# Substitutions in a minibinder against a Cytophagia viral A-type inclusion protein

A histidine among methionines marked the binding site on the target, a viral A-type inclusion protein from Cytophagia. Tyrosines and charged side chains bordered this mostly helical surface, which a 63-residue minibinder met chiefly through its third helix.

Target sequence, possibly a single domain of the protein: MKHLFFFFAVSVLIVNQGCNNKAEHDHHETEVSSDANGALYDEVMKIHDEVMPKMNDLYKTKEALKKQIADTPNITEEKRKELEDKISKIEAASKSMMVWMREFNPPADSLGDVVVKEYLEDQLETVKKVKENILEVMPAEKN

Starting binder sequence: MFEEVRKAAKEALENGSVDLKDAAYEIFRRNSDEYGDPDDDEADEAIEQIYLQLKVIIAELAQ

Predicted starting complex, target first:
């Protein structure tokens, strides 16, 4: 990855806040603490724990769709493709959670509270998006 | 099953010698009713998912 990744993170924080916030927020960075990072970690884990049982729900939904295709001997090509597209979307949502879990590796506390905070905030945003993707493909309750 | 995964993560951290892949396999086997009759690829993927859940929970508990 290019060195712009570091520049991008810094410029997003500073430029988007405007001049009103500049002086008030400089010493907020010195107030980042391990207690605050613990709370961020807890938020990330709350979402992880909410998603864990949904992974099994996605598996069951996928298996039911595969069975529907197998059990419909005169299925039209259009209906079969509709069901296969749903299966593909379920597989993509499940894969996004597995990728997130595989990549999740918080930095050591010894690297400093700011480094840990920035990682956890990024991961919280990422895992929220993973949860949204999963909810979009889950079967709806009754209408 | 997901409470079982969290319990297994605690035991692995406390014991220090648990093979997480074996733990994931045993959790999969004990909960096979939830997976129906998976083929080999489906079973491998389910076990990998459980293994990854164990890894994330262990990282939380060790912080």
């Amino acid at each position: 990855m290019k060195h712009l990744f570091f520049f991008f993170a810094v410029s997003v924080l500073i430029v988007n806040q405007g001049c009103n916030n500049k002086a008030e927020h400089d010493h907020h960075e010195t107030e980042v603490s391990s207690d605050a990072n613990g709370a961020l970690y807890d938020e990330v884990m709350k979402i992880h724990d909410e998603v864990m049982p949904k992974m099994n729900d996605l598996y069951k939904t996928k298996e039911a769709l595969k069975k529907q295709i197998a059990d419909t001997p005169n299925i039209t090509e259009e209906k079969r493709k509709e069901l296969e597209d749903k299966i593909s979307k379920i597989e993509a949502a499940s894969k996004s959670m597995m990728v997130w879990m595989r990549e999740f590796n918080p930095p050591a506390d010894s690297l400093g509270d700011v480094v840990v905070k920035e990682y956890l905030e990024d991961q919280l945003e990422t895992v929220k998006k993973v949860k949204e993707n999963i909810l979009e493909v889950m079967p709806a309750e009754k209408n | 099953m997901f409470e079982e995964v969290r319990k297994a993560a605690k035991e692995a951290l406390e014991n220090g010698s648990v093979d997480l892949k074996d733990a994931a396999y045993e959790i999969f086997r004990r909960n096979s009713d939830e997976y129906g009759d998976p083929d080999d690829d489906e079973a491998d993927e389910a076990i990998e998912q459980i293994y990854l859940q164990l890894k994330v929970i262990i990282a939380e508990l060790a912080q």

All structures and outcomes here came from computational prediction, and none from experiment. Each trial was made from, and compared with, the best design up to that point, called the parent sequence.

## The histidine pocket and its surrounding methionines

Trial 1 made the substitution Val56→Ile in binder helix 3, where valine sat in a pocket formed by target Met45, His48, Met101 and Phe104. The variant scored far below the parent sequence. It could not be placed reliably on the target, suggesting that even one added methyl group was hard to accommodate in this sequence context.

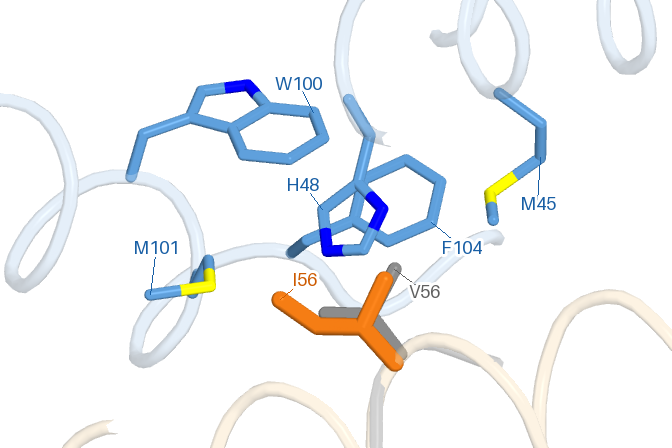
Binder Val56→Ile, with the old side chain in gray, the new one in orange, and target Met45, His48, Trp100, Met101 and Phe104 in blue. In every panel, a dashed line is a polar contact in that particular model; the text goes by what most predictions agree on, which may be fewer bonds.

In trial 2, Phe2→Met replaced a ring in binder helix 1 that rested on target Met52. This was predicted to be helpful and was carried forward. The methionine touched target Asp49 as well as Met52, while binder Ile57 lost contact with target His48. A flexible chain may have settled more easily on this edge of the site.

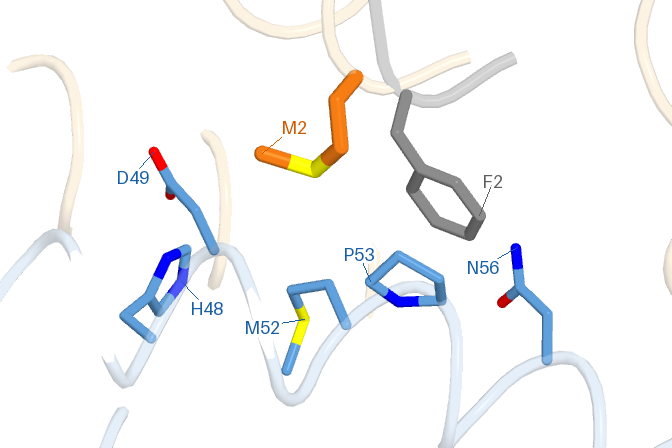
Binder Phe2→Met beside target Asp49, Met52 and Pro53.

Binder Leu52, in helix 3, lay against target Met98, Met101 and Arg102, and trial 3 tested Leu52→Ile. The substitution was expected to hurt badly. No dependable binding mode emerged. Because the two residues are isomers, shape was the likely cause: isoleucine branches closer to the helical backbone.

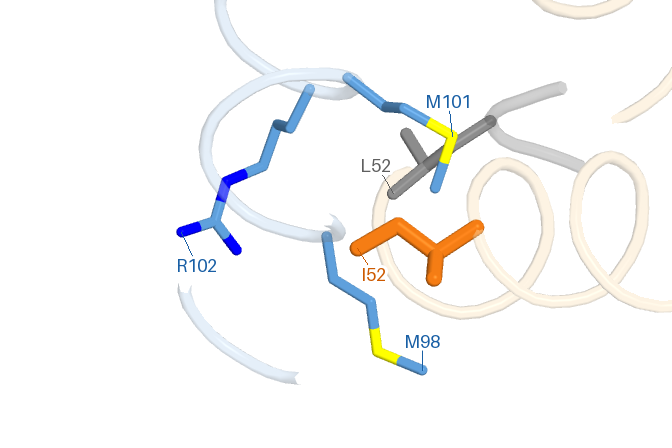
Binder Leu52→Ile with target Met98, Met101 and Arg102.

Trial 4 introduced Val56→Phe at the binder position enclosed by target Met45, His48, Met101 and Phe104. It was predicted to be very harmful. The ring kept those partners and reached target Trp100, but the binder shifted, losing hydrogen bonds to target Tyr41 and the Arg102 backbone and bringing its Glu60 near the like-charged target Asp49. The rigid ring seemed to fit only at the expense of contacts elsewhere.

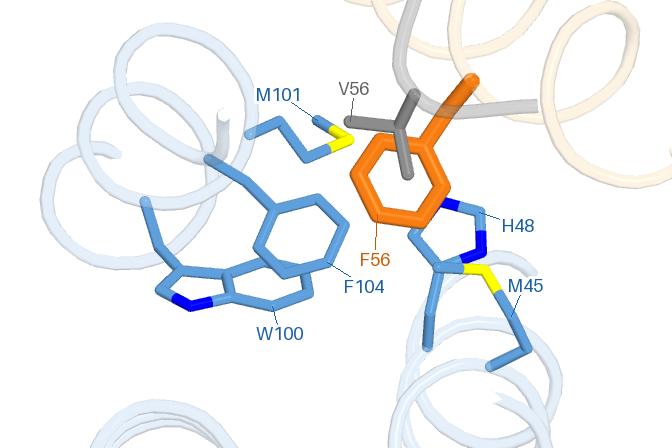
Binder Val56→Phe among target Met45, His48, Trp100, Met101 and Phe104.

## The charged flanks of the methionine patch

Trial 5 placed Glu60→Tyr near the end of binder helix 3, where glutamate lay on target Tyr41 and Met45, close to the negative charge of target Asp42. The variant scored above the parent sequence and replaced it. Tyrosine preserved both packing contacts, leaned on target Asp42 and hydrogen-bonded to it, and binder Gln49 gained contact with target Met52. Exchanging a repelling carboxylate for a neutral hydrogen-bond donor probably accounted for the gain.

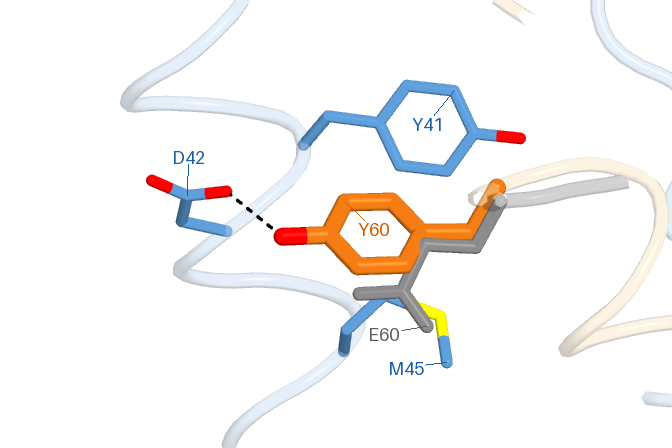
Binder Glu60→Tyr beside target Tyr41, Asp42 and Met45.

In trial 6, Gln49→Met altered a binder helix 3 residue touching target Met52, Met55 and Met98. It was predicted to be harmless but no improvement, and was not kept. The methionine traded target Met52 for Met101, and binder Glu45 came against target Met98. Greater hydrophobicity apparently redistributed the packing without improving it.

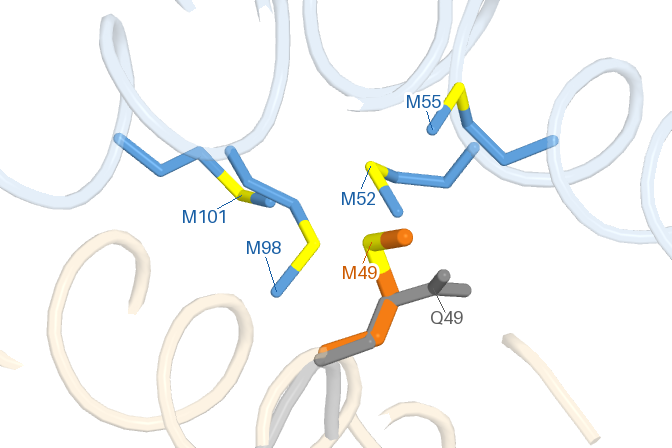
Binder Gln49→Met among target Met52, Met55, Met98 and Met101.

The adjacent binder residue, Glu48, touched target Met98 and formed a salt bridge with target Arg102. Trial 7 shortened it through Glu48→Ser. The variant scored about level with the parent sequence, which was retained. Serine lost the salt bridge and only grazed target Met98, so the ion pair may have contributed little, as is common where water competes for charged groups.

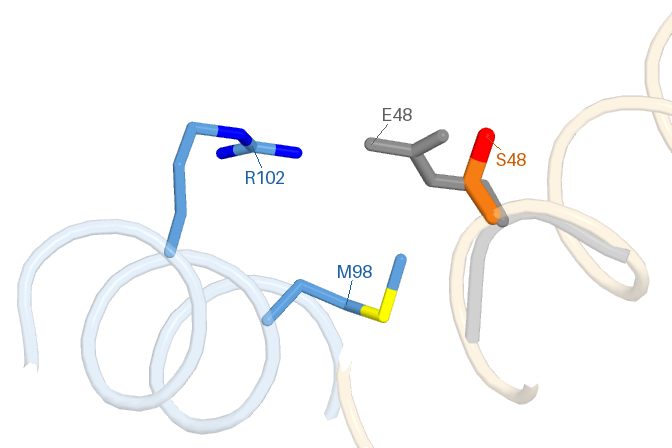
Binder Glu48→Ser with target Met98 and Arg102.

Trial 8 tested Leu52→Tyr at the binder's contact with target Met98, Met101 and Arg102. This was expected to hurt. Tyrosine reached the same residues, but the binder moved, its Lys55 settling against target Arg102 and its Glu48 leaving target Met98. The larger ring probably disturbed the seating of helix 3.

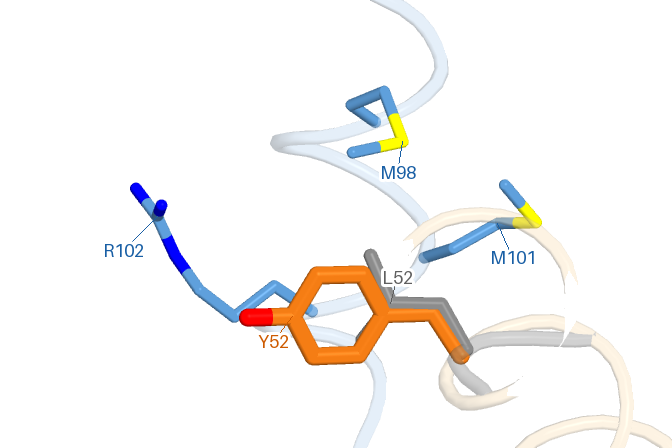
Binder Leu52→Tyr against target Met98, Met101 and Arg102.

## The tyrosines and the outer rim

Trial 9 combined Glu48→Tyr, at the binder's contact with target Met98 and Arg102, with Gln63→Val, at the terminal residue resting on target Tyr41. Together they scored far below the parent sequence. The predicted complex was too uncertain for its contacts to explain why. Serine had shown the salt bridge to be dispensable, which left the bulk of tyrosine, the terminal valine or both as plausible causes.

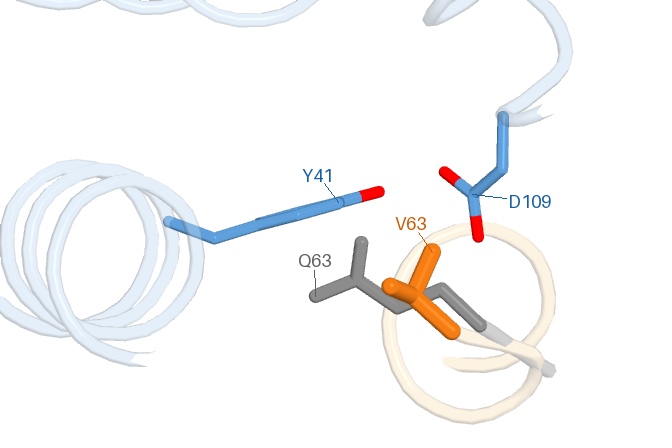
Binder Gln63→Val with target Tyr41 and Asp109.

Trial 10 paired Glu42→Tyr with Tyr60→Trp. Binder Glu42, early in helix 3, touched target Tyr59 and formed a salt bridge with target Lys66 near the like-charged Glu63, while binder Tyr60 met target Tyr41, Asp42 and Met45. The pair was predicted to be harmful. The new tyrosine stayed on target Tyr59 and exchanged the salt bridge for a hydrogen bond to target Asn56. Tryptophan still hydrogen-bonded to target Asp42 but no longer packed against it. The binder also shifted, parting its Tyr35 from target Tyr59 and its Met2 from target Met52. These losses may have outweighed the gains, though neither substitution could be blamed alone.

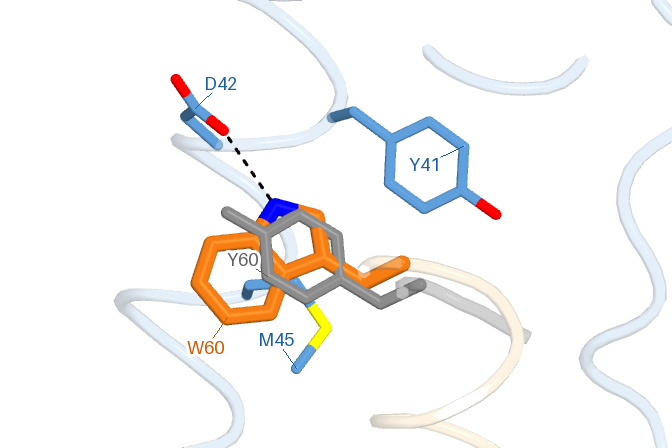
Binder Tyr60→Trp beside target Tyr41, Asp42 and Met45.

In trial 11, Glu42→Asn replaced the binder's partner for target Tyr59 and Lys66, and Leu52→Ser replaced its partner for target Met98, Met101 and Arg102. The combination was expected to hurt severely. The binder had no well-defined position on the target. Loss of leucine's nonpolar surface was a plausible cause, although removing the salt bridge could have contributed.

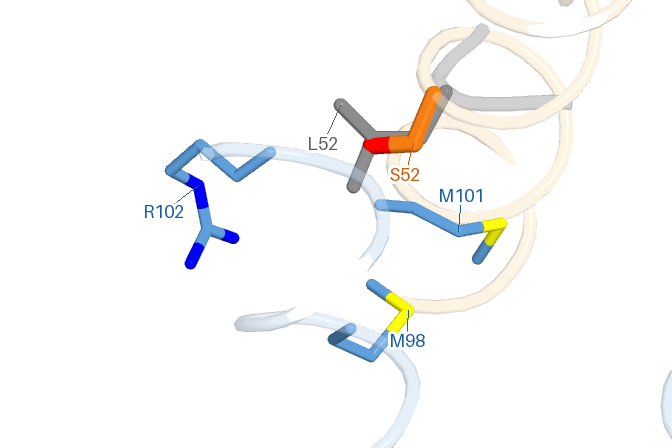
Binder Leu52→Ser with target Met98, Met101 and Arg102.

Trial 12 joined Arg6→Gln, at the salt bridge from binder helix 1 to target Asp49, with Val56→Ile, in the pocket around target His48. This variant scored far below the parent sequence. Glutamine only brushed target Asp49, whereas isoleucine kept all of valine's partners. The lost charge pair, a tight fit in the pocket or both may have been responsible.

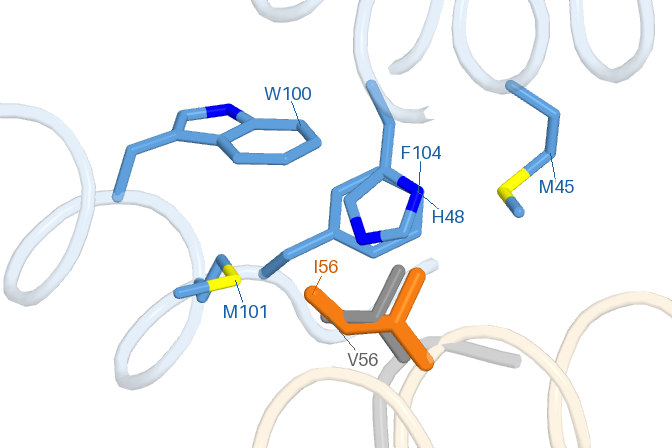
Binder Val56→Ile among target Met45, His48, Trp100, Met101 and Phe104.

Trial 13 made Ala59→Glu in binder helix 3, where alanine had only a glancing contact with target Tyr41. The substitution was predicted to be strongly harmful. Glutamate formed a salt bridge with target Lys62, but in a displaced binder whose Gln63 had left target Tyr41 and whose Gln49 had left target Met52. The backbone hydrogen bond between binder Tyr35 and target Tyr59 also disappeared. The new charge appeared to favor a different, poorer arrangement.

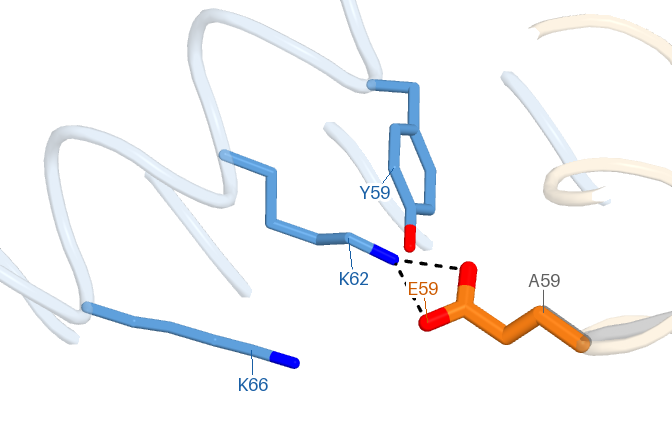
Binder Ala59→Glu with target Tyr59, Lys62 and Lys66.

## The helix 1 contacts and the hydrophobic center

In trial 14, Arg6→His changed the binder residue paired with target Asp49, and Val56→Met changed the one among target Met45, His48, Met101 and Phe104. The pair was expected neither to help nor to hurt, and the parent sequence stood. Histidine lay against target Asp49 and hydrogen-bonded to it, while methionine added target Trp100 to the pocket contacts. Binder Gln53 gained target His48 and Met101, and binder Tyr35 gained target Asn56 but lost its hydrogen bond to target Tyr59. Methionine may have adapted where phenylalanine could not, although opposing effects of the two substitutions could also have cancelled.

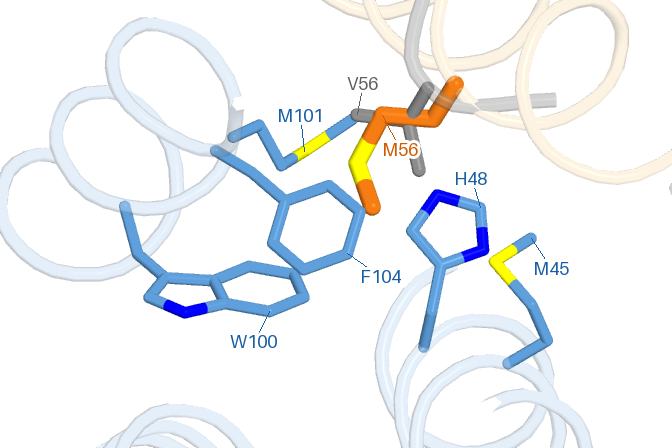
Binder Val56→Met among target Met45, His48, Trp100, Met101 and Phe104.

Trial 15 combined the reversion Met2→Phe, at the binder's contact with target Asp49 and Met52, with Val56→Ile, in the pocket around target His48. The variant scored above the parent sequence, and both substitutions were carried forward. Each new residue kept its predecessor's partners, while binder Gln53 gained target Met101 and binder Gln49 lost target Met52. These small differences did not explain the gain, and neither substitution could be credited alone. However, this design differed from that of trial 1 only in having Tyr60 instead of Glu60. The tyrosine, one helical turn away, may have steadied the helix enough to accommodate isoleucine.

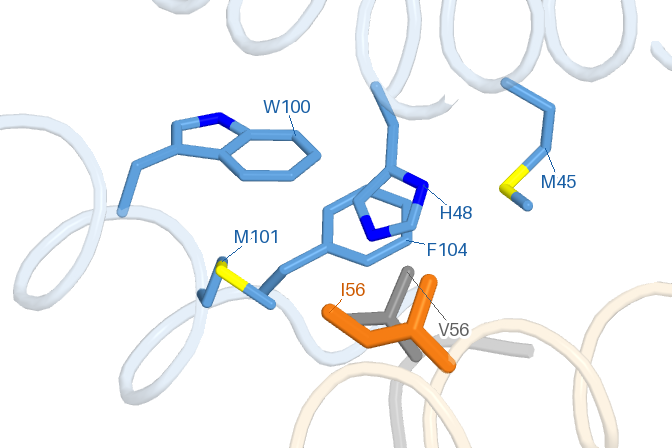
Binder Val56→Ile with target Met45, His48, Trp100, Met101 and Phe104.

Trial 16 tested Leu52→Arg, with the binder's leucine now resting on target Met101 and Arg102. It was predicted to be highly harmful. No reliable complex was obtained, plausibly because a positive charge had been placed on a nonpolar patch beside the target's own arginine.

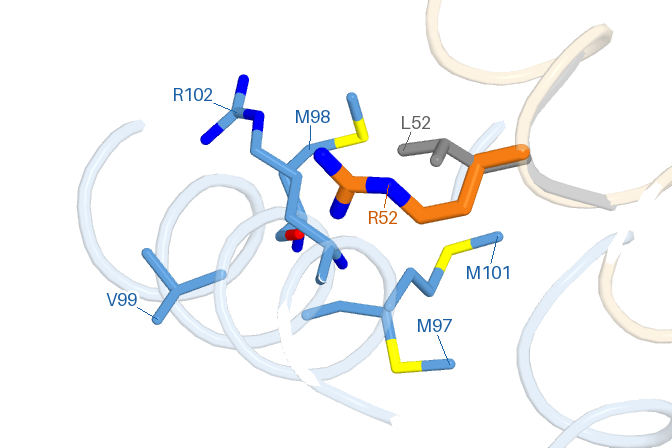
Binder Leu52→Arg near target Met98, Met101 and Arg102.

In trial 17, Asn15→Glu altered a binder helix 1 residue with no persistent target contact, and Leu52→Asn altered the one lying on target Met101 and Arg102. The pair scored far below the parent sequence. The binder's placement became uncertain. Given the other results at binder position 52, the polar asparagine was the likelier cause, though its effect was not isolated.

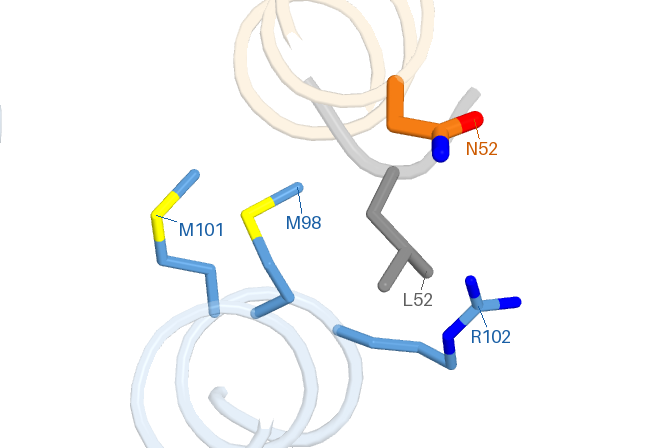
Binder Leu52→Asn with target Met98, Met101 and Arg102.

## The interface as a whole

The best design was that of trial 15, which scored far above the starting binder and had a confidently predicted interface. With Phe2 restored, its net substitutions were Val56→Ile and Glu60→Tyr.

Final binder sequence: MFEEVRKAAKEALENGSVDLKDAAYEIFRRNSDEYGDPDDDEADEAIEQIYLQLKIIIAYLAQ

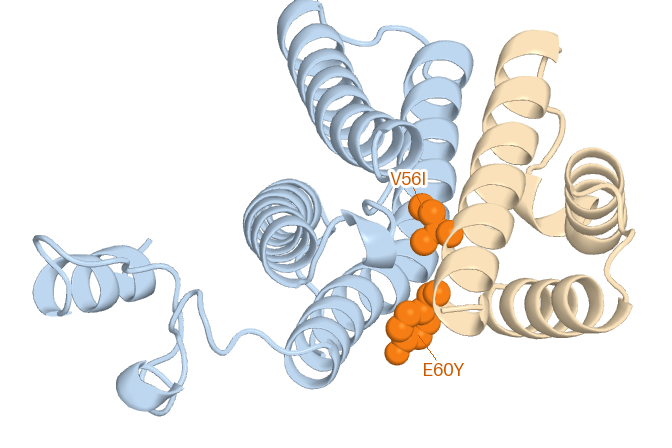
The final complex, with the target in pale blue, the binder in pale orange and the substituted binder side chains, Ile56 and Tyr60, as orange spheres.

The predictions favored an interface carried by binder positions 52, 56 and 60, along one face of helix 3. Position 52 called for leucine against target Met101 and Arg102, since every variant that replaced it scored lower. Position 56 suited a moderately sized nonpolar side chain in the pocket around target His48: valine, isoleucine when accompanied by Phe2, Arg6 and Tyr60, or methionine alongside His6. At position 60, tyrosine was preferred to glutamate, covering target Tyr41 and Met45 while hydrogen-bonding to target Asp42.

Around this core, the favored binders kept a hydrophobic residue at position 2 against target Met52, a salt-bridging or hydrogen-bonding residue at position 6 for target Asp49, and Glu42 opposite target Lys66, although the last two were never varied alone. Binder positions 48 and 49 tolerated serine and methionine, respectively. The predictions argued against aromatic bulk at binder positions 52 and 56, polar or positive side chains at 52, glutamate at 59 or 60, and new contacts gained at the cost of shifting the binder.